Client: The target is a PAS/PAC sensor hybrid histidine kinase from Caballeronia: MKKILFVDDSRDTADALRDIASELGHVGAVAYNGASAVDAAASETFDVIFLDLMLPDADGVTVCLEIRKGRSKSARIVALTGSNELIDKSQQCIDEWVLKPLYMDQLERLLS

The starting antibody Fv, numbered sequentially along its heavy (HC) and light (LC) chains, is: VH: QVQLVQSGAEVKKPGASVKVSCKASGYTFTNLVMNWMRQAPGQGLEWMGWIISYRSRTTYADKFQGRVTFTLDTSISTAYMELSRLRSDDTAVYYCARDVVLNPQLVPSYWGQGTLVTVSS VL: DVVMTQSPLSLPVTLGQPASISCRSSQSLLDSNGKNFLHWYLQKPGQSPQLLIYLASNRASGVPDRFSGSGSGTDFTLKISRVEAEDVGVYYCMQDHEPPYTFGQGTKLEIK

The predicted pose of the binder on its target:
Amino acid sequence: MKKILFVDDSRDTADALRDIASELGHVGAVAYNGASAVDAAASETFDVIFLDLMLPDADGVTVCLEIRKGRSKSARIVALTGSNELIDKSQQCIDEWVLKPLYMDQLERLLS
Amino acid sequence: QVQLVQSGAEVKKPGASVKVSCKASGYTFTNLVMNWMRQAPGQGLEWMGWIISYRSRTTYADKFQGRVTFTLDTSISTAYMELSRLRSDDTAVYYCARDVVLNPQLVPSYWGQGTLVTVSS
Amino acid sequence: DVVMTQSPLSLPVTLGQPASISCRSSQSLLDSNGKNFLHWYLQKPGQSPQLLIYLASNRASGVPDRFSGSGSGTDFTLKISRVEAEDVGVYYCMQDHEPPYTFGQGTKLEIK
């Protein structure tokens, strides 16, 4: 069982991923913007954070760096991107890059 | 080359304030975490807190809470530490230290040259 | 606060001989993802600290391979396989596992 934060400005997408994580036997939380993601990651310790880098109030790299200074600093951070061309492996703050949409079999792999 | 260049030494009286600057060169000043430390003469190192460039969010060690303020001016790549209501035991060399992302944690890695602040009556 | 205890506090060494410095923490610095939040710094005479080892065992860029770090949890060791004149100074361990971040008292390495 893992504690997971899903960060996506699409409420439907974040809520669906949280619900799937619950069906897989994990504890899921959601944040719909950068500020709430930082607040959630500071108030409890997450094992895995799925982070959409296109957030309305912050770029996702900035959110990642704030997470690395808080209670969830050791979380595995998986960046969610809309295209391979946006992947920036020089960004060492991010553990893994995944193309959207995130499907159930990919979620199972990333949580195993 | 990455360099952090701090402002020069200062002499202050008890009750005054001091503001130390730390200017970065050779790096973009975006996505920055800057720590502040100090070292009293002949003593070890003491962490004072950090500031993150995103919304200038700060964390202060409890010992300094209420007396210290960290700020950033991203337009000139400069971080500031202001310590108020100075006492003689605030005499120390003050350092800025920038985090670097390593494996993938943030680790204080590049240090400024230090700024001696002397508080004497 | 996490108390960091170094030994020895004074370390006279003959050039070319090995040196070893111990650092013990009052609480475990090992997080749930297997990382030890313990770093080693060298402060050469008249200089600011420089990072040697991060996360217990990783050499920082440009640090000679005669420096190595080991340990986990509460007990950590810095080793110098063959001491050189440029290695003189004060060595500090530092934890950033839990605020306030704290340093050991320092180990002064001198050539005898």
């Amino acid at each position: 069982m893992k504690k997971i934060l899903f960060v996506d400005d699409s409420r439907d997408t974040a809520d669906a991923l949280r619900d799937i994580a619950s069906e897989l036997g994990h504890v899921g939380a959601v944040a719909y913007n950068g500020a709430s993601a930082v607040d959630a990651a500071a108030s409890e310790t997450f094992d895995v954070i799925f982070l959409d880098l296109m957030l309305p109030d912050a770029d996702g790299v900035t959110v990642c760096l704030e997470i690395r200074k808080g209670r969830s600093k050791s979380a595995r951070i998986v960046a969610l991107t809309g295209s391979n061309e946006l992947i920036d492996k020089s960004q060492q703050c991010i553990d893994e890059w995944v193309l959207k949409p995130l499907y159930m079999d990919q979620l199972e792999r990333l949580l195993s | 080359q990455v360099q952090l260049v701090q402002s020069g030494a200062e002499v202050k009286k008890p009750g005054a304030s001091v503001k130390v600057s730390c200017k970065a060169s050779g790096y973009t000043f975006t996505n920055l975490v800057m720590n502040w430390m100090r070292q009293a003469p002949g003593q070890g190192l003491e962490w004072m807190g950090w500031i993150i460039s995103y919304r200038s969010r700060t964390t202060y060690a409890d010992k300094f809470q209420g007396r210290v303020t960290f700020t950033l001016d991203t337009s000139i790549s400069t971080a500031y530490m202001e310590l108020s209501r100075l006492r003689s035991d605030d005499t120390a060399v003050y350092y800025c230290a920038r985090d670097v992302v390593l494996n993938p944690q943030l680790v204080p890695s590049y240090w400024g040259q230090g700024t001696l602040v002397t508080v004497s009556s | 606060d996490v108390v960091m205890t170094q030994s020895p506090l004074s370390l006279p060494v003959t050039l070319g001989q090995p040196a070893s410095i111990s650092c013990r923490s009052s609480q475990s610095l090992l997080d749930s993802n297997g990382k030890n939040f313990l770093h080693w710094y060298l402060q050469k005479p008249g200089q600011s600290p420089q990072l040697l080892i991060y996360l217990a065992s990783n050499r920082a860029s440009g640090v000679p391979d005669r420096f190595s770090g080991s340990g986990s949890g509460t007990d950590f060791t810095l080793k110098i396989s063959r001491v050189e004149a440029e290695d003189v100074g004060v060595y500090y361990c530092m934890q950033d596992h839990e605020p306030p971040y704290t340093f050991g008292q320092g180990t002064k390495l001198e050539i005898k």

Consultant: All structures and binding outcomes here are computed predictions rather than measurements.

Client: What does HC N31L do? Asn31 hydrogen-bonds to target Thr62 and rests against Leu65.

Consultant: Predicted binding is essentially unchanged, so the starting design remains the baseline. Leucine keeps the Leu65 contact without the hydrogen bond, suggesting that bond is dispensable here.

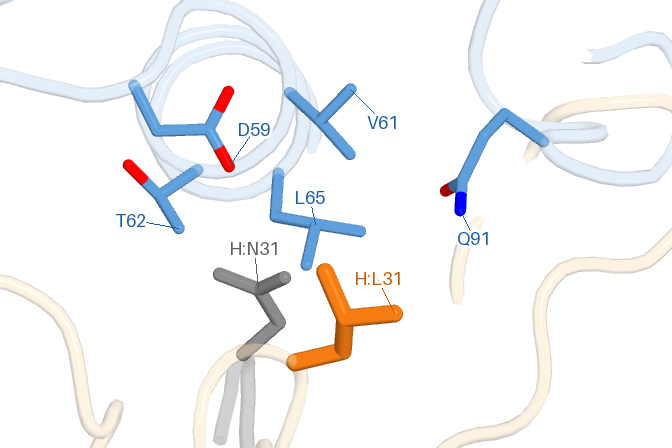
HC N31L near target Thr62 and Leu65, with the old side chain gray, the new one orange and target residues blue. Throughout, dashed lines are the polar contacts of just the one model drawn; the discussion ignores those that don't recur across predictions.

Client: Suppose HC N31L comes with HC W50Y, where tryptophan lies against target Lys69?

Consultant: This variant scores about level with the baseline and is not kept. HC Leu31 again touches target Leu65, and tyrosine appears to substitute adequately against Lys69.

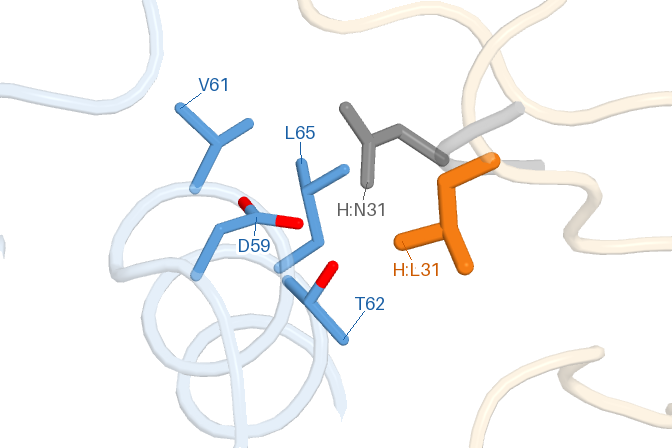
HC N31L beside target Val61, Thr62 and Leu65.

Client: And HC W50E alone, replacing that ring beside target Lys69 with an acid?

Consultant: Again predicted binding hardly moves, and tryptophan stays. Glutamate forms a salt bridge with Lys69, which may offset the lost packing.

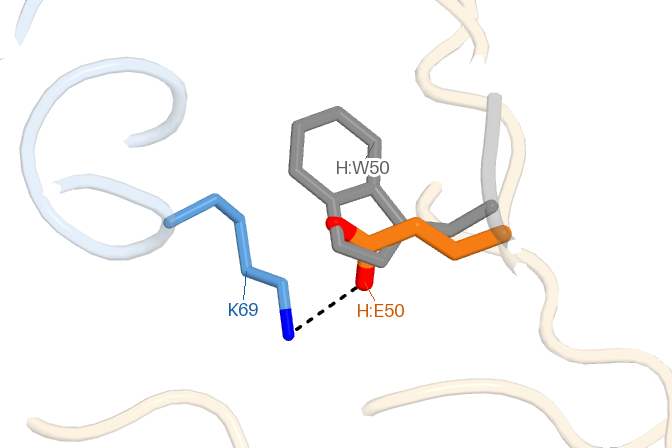
HC W50E beside target Lys69.

Client: HC Tyr54 contacts target Ala58, Thr62 and Glu66. What happens with Y54G?

Consultant: Predicted binding is improved, making this the baseline. Glycine only grazes Thr62, but HC Ile52 gains target Leu65, while HC Asn31 shifts its packing from target Leu65 to Val61. Removing the ring may let the loop settle better against the helix.

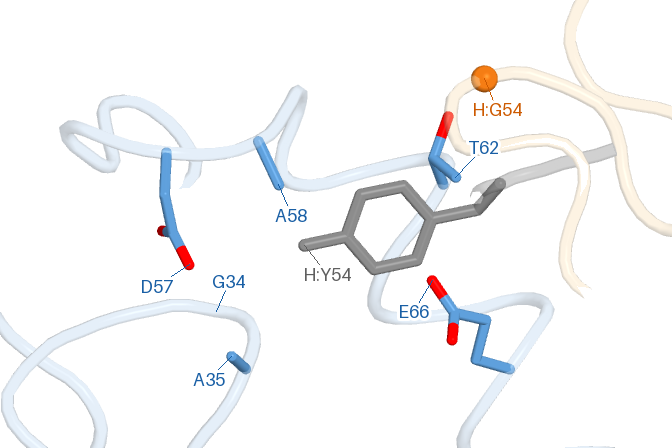
HC Y54G with target Ala58, Thr62 and Glu66.

Client: How about HC R55S with HC P104Y? Arg55 now forms a salt bridge with target Glu66, and Pro104 touches target Arg68 and Cys93.

Consultant: The pair scores below the baseline and is dropped. Serine hydrogen-bonds to Glu66, while tyrosine meets target Ile94 and Asp95 and bonds to Arg68 through its backbone. Losing either the charge pair or proline's fit could be responsible.

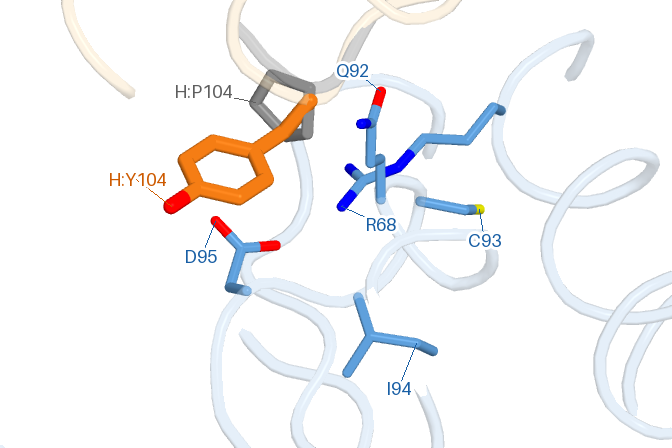
HC P104Y among target Arg68, Cys93, Ile94 and Asp95.

Client: What of HC R57T with LC Y101D? Arg57 lies against target Glu66 in a salt bridge, and Tyr101 touches and hydrogen-bonds to target Lys69.

Consultant: This variant is expected to be a stronger binder, and both changes carry forward. Threonine hydrogen-bonds to Glu66, while the new aspartate has no lasting target contact. LC Asn33 gains a hydrogen bond to target Ser74, and the LC Asp96 backbone gains one to target Lys73. The light chain may sit better, though neither change can be credited alone.

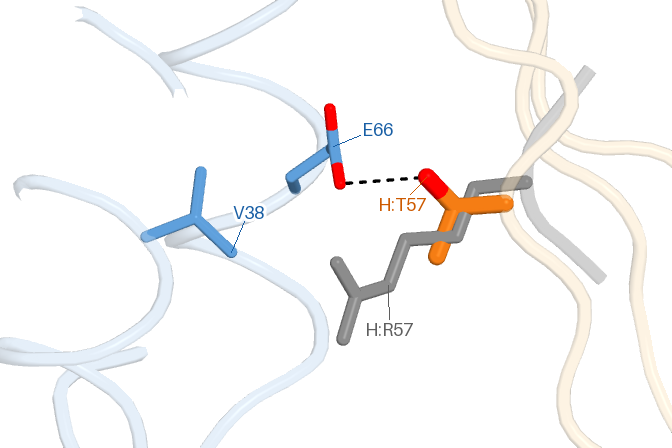
HC R57T near target Val38 and Glu66.

Client: HC Leu106 sits against target Leu65, Arg68 and Lys69. How does L106W fare?

Consultant: Predicted binding is sharply reduced, so leucine stays. Tryptophan keeps Leu65 and Arg68 but loses Lys69. HC Pro104 also leaves target Cys93, and LC Asn33 loses a hydrogen bond to target Ser74. The large ring probably disturbs a close fit.

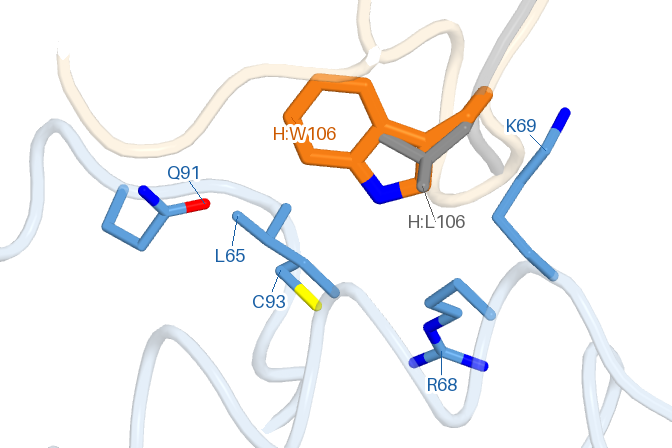
HC L106W with target Leu65, Arg68 and Lys69.

Client: And LC D31L with LC H97K? Asp31 touches and hydrogen-bonds to target Ser74, while the His97 backbone bonds to target Lys73.

Consultant: Together they score above the baseline and become part of it. Leucine lies against both Lys73 and Ser74, and LC Lys97 preserves the backbone bond, although LC Asn33 loses its hydrogen bonds to target Ser74. Nonpolar packing along the stem of Lys73 may outweigh those losses, but the two changes are not separated.

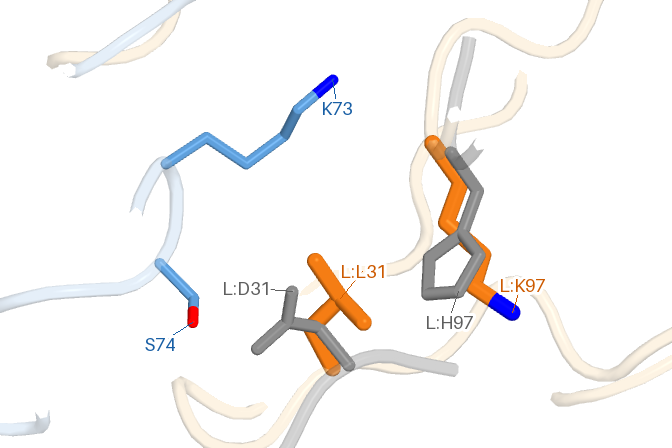
LC D31L and H97K beside target Lys73 and Ser74.

Client: What about HC I52R? Isoleucine currently contacts target Leu65, Glu66 and Lys69.

Consultant: The variant is expected to be a much weaker binder and is set aside. Arginine makes a salt bridge with Glu66 but gives up Leu65 and Lys69, and HC Thr57 loses its packing against target Glu66. Another charge pair apparently cannot replace the branched hydrophobic side chain.

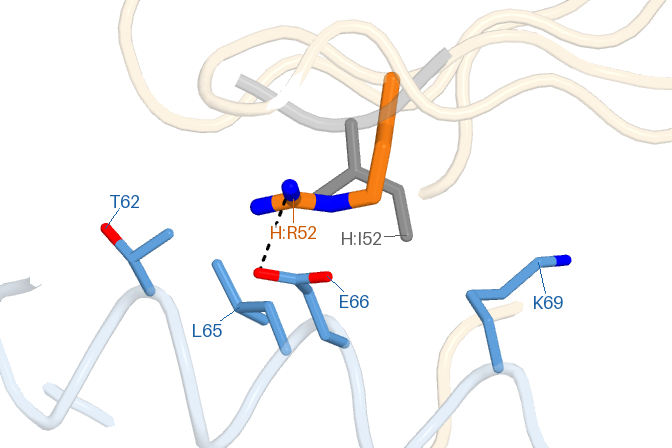
HC I52R with target Leu65, Glu66 and Lys69.

Client: HC Thr57 touches and hydrogen-bonds to target Glu66, and HC Pro104 rests on target Cys93. What do T57R and P104G do together?

Consultant: Predicted binding is reduced, and neither is kept. Arginine restores its salt bridge to Glu66, while glycine trades Cys93 for a backbone hydrogen bond to target Arg68. A floppier loop could be the cost, as could undoing the earlier threonine change.

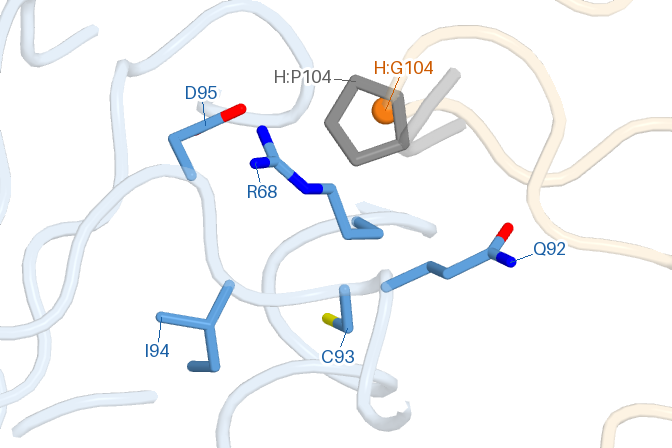
HC P104G near target Arg68 and Cys93.

Client: How about HC V33F with LC F37Y? Val33 contacts target Lys69, and Phe37 contacts target Lys73.

Consultant: They score far below the baseline, which stands. Both contacts persist, and HC Phe33 also reaches target Leu65. Among other shifts, HC Asn35 gains a hydrogen bond to target Lys69, but HC Ile52 loses that lysine and HC Thr57 loses packing with target Glu66. Crowding by phenylalanine is plausible, though tyrosine may contribute.

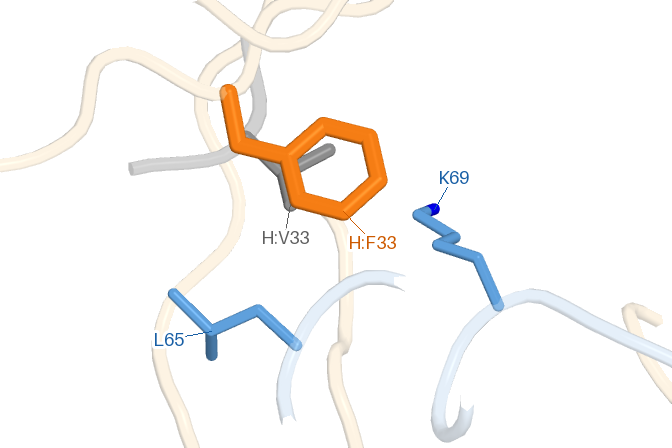
HC V33F beside target Leu65 and Lys69.

Client: Suppose HC W50E is paired with HC S53H? Trp50 lies on target Lys69, while Ser53 just brushes target Thr62 and Leu65.

Consultant: Predicted binding is greatly reduced, so both are dropped. Glutamate packs against Lys69 and forms a salt bridge, histidine scarcely reaches Thr62, and HC Asn31 loses its hydrogen bond to that target threonine. Since W50E alone is neutral, suspicion falls on histidine, although that comparison uses an earlier baseline.

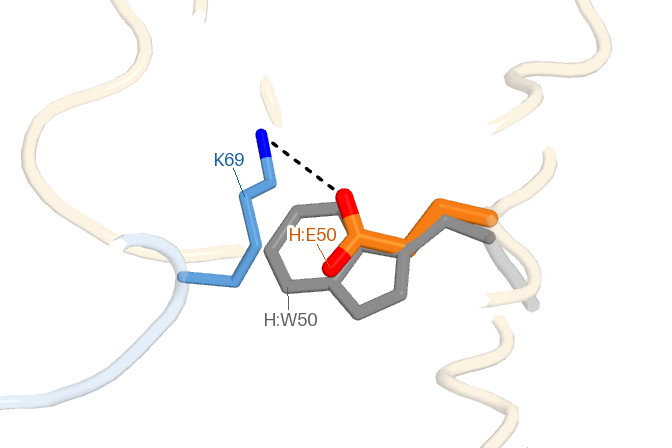
HC W50E next to target Lys69.

Client: And HC N31S with HC P104Y? Asn31 touches target Val61 and hydrogen-bonds to Thr62, while the proline meets target Cys93.

Consultant: A much weaker binder is expected, and the baseline holds. Serine only skims target Thr62 and Leu65. Tyrosine contacts target Gln92, Ile94 and Asp95, with a backbone bond to Arg68, but both it and HC Val101 lose target Cys93. Losses at either site may outweigh the new contacts.

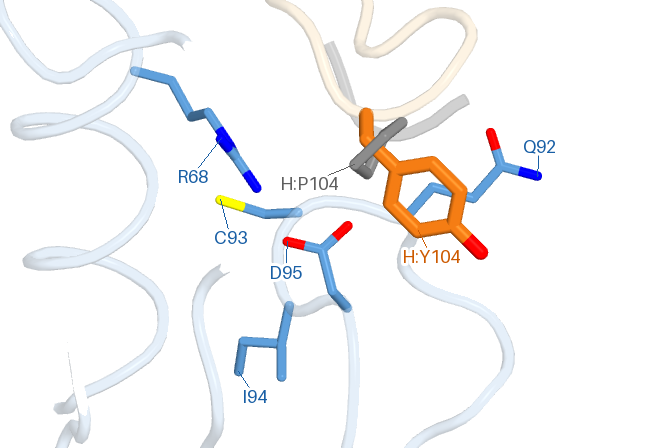
HC P104Y among target Arg68, Gln92, Cys93, Ile94 and Asp95.

Client: What about HC S53T with HC G54A? Both original residues lightly touch target Thr62, and the serine also grazes Leu65.

Consultant: This variant scores below the baseline and is not adopted. Threonine finds no stable contact, alanine presses against Thr62, and HC Arg55 gains packing with target Thr62 and Glu66. The contacts do not explain the decline; perhaps the turn needs glycine's flexibility.

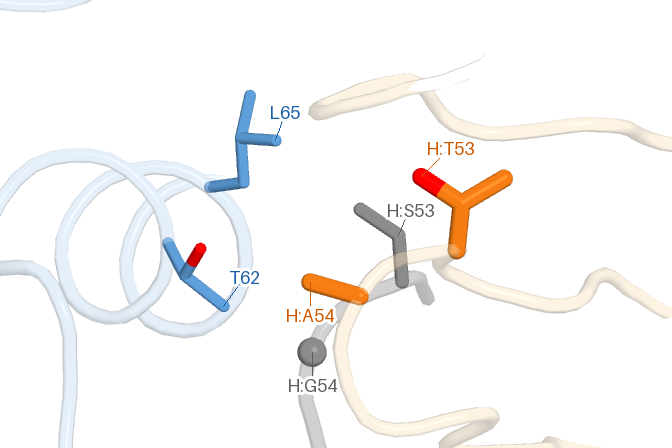
HC S53T and G54A near target Thr62 and Leu65.

Client: How do HC G54R and HC T57I fare? Gly54 brushes target Thr62, and Thr57 touches and hydrogen-bonds to target Glu66.

Consultant: They score far below the baseline, so neither carries forward. Arginine makes only glancing contact with target Asp59 and Thr62. Isoleucine touches Glu66 without a hydrogen bond, and HC Ile52 loses target Lys69. Renewed bulk in the turn, the missing hydroxyl or both may be to blame.

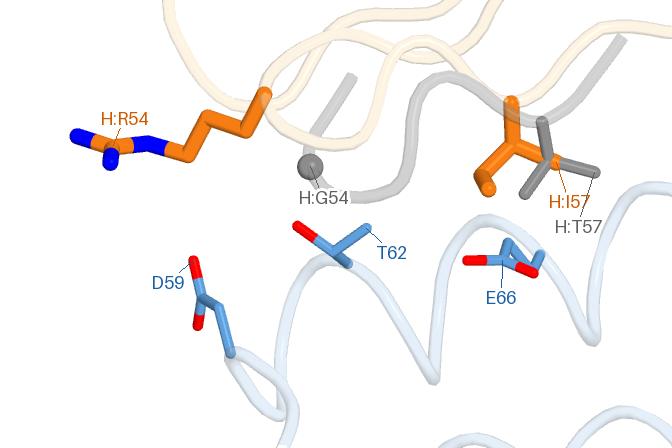
HC G54R and T57I with target Asp59, Thr62 and Glu66.

Client: Which design is best overall?

Consultant: The one combining HC Y54G and R57T with LC D31L, H97K and Y101D. It scores far above the start, and its interface is predicted with confidence.

Its sequence is: VH: QVQLVQSGAEVKKPGASVKVSCKASGYTFTNLVMNWMRQAPGQGLEWMGWIISGRSTTTYADKFQGRVTFTLDTSISTAYMELSRLRSDDTAVYYCARDVVLNPQLVPSYWGQGTLVTVSS VL: DVVMTQSPLSLPVTLGQPASISCRSSQSLLLSNGKNFLHWYLQKPGQSPQLLIYLASNRASGVPDRFSGSGSGTDFTLKISRVEAEDVGVYYCMQDKEPPDTFGQGTKLEIK

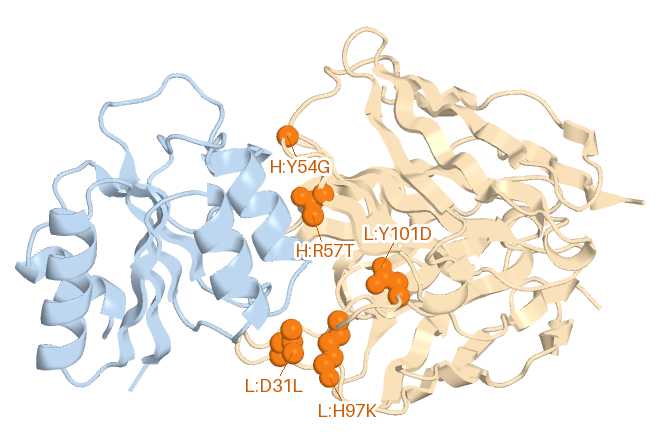
The final complex, with the target pale blue, the binder pale orange and side chains that differ from the start as orange spheres.

Client: What does this target want from a binder?

Consultant: The predictions favor medium-sized hydrophobic side chains, HC Ile52 and Leu106, against the target helix bearing Leu65 and Lys69. That lysine also pairs with HC Asp99 and touches HC Val33 and Trp50, the last being replaceable in the starting design. Glycine is favored at HC 54, the only improvement traced to a single change.

In the best model, target Glu66 takes a salt bridge from HC Arg55 and a hydrogen bond from HC Thr57, while HC Val101 and Pro104 cover target Cys93. Target Lys73 receives nonpolar packing from LC Leu31 and Phe37, plus backbone hydrogen bonds from LC Asp96 and Lys97.

The predictions argue against arginine at HC 52 and tryptophan at HC 106. Less certainly, because those changes come in pairs, they disfavor enlarging HC Val33, Ser53 or Gly54, or replacing HC Pro104. Preserving the close fit along the helix appears to matter more than adding contacts.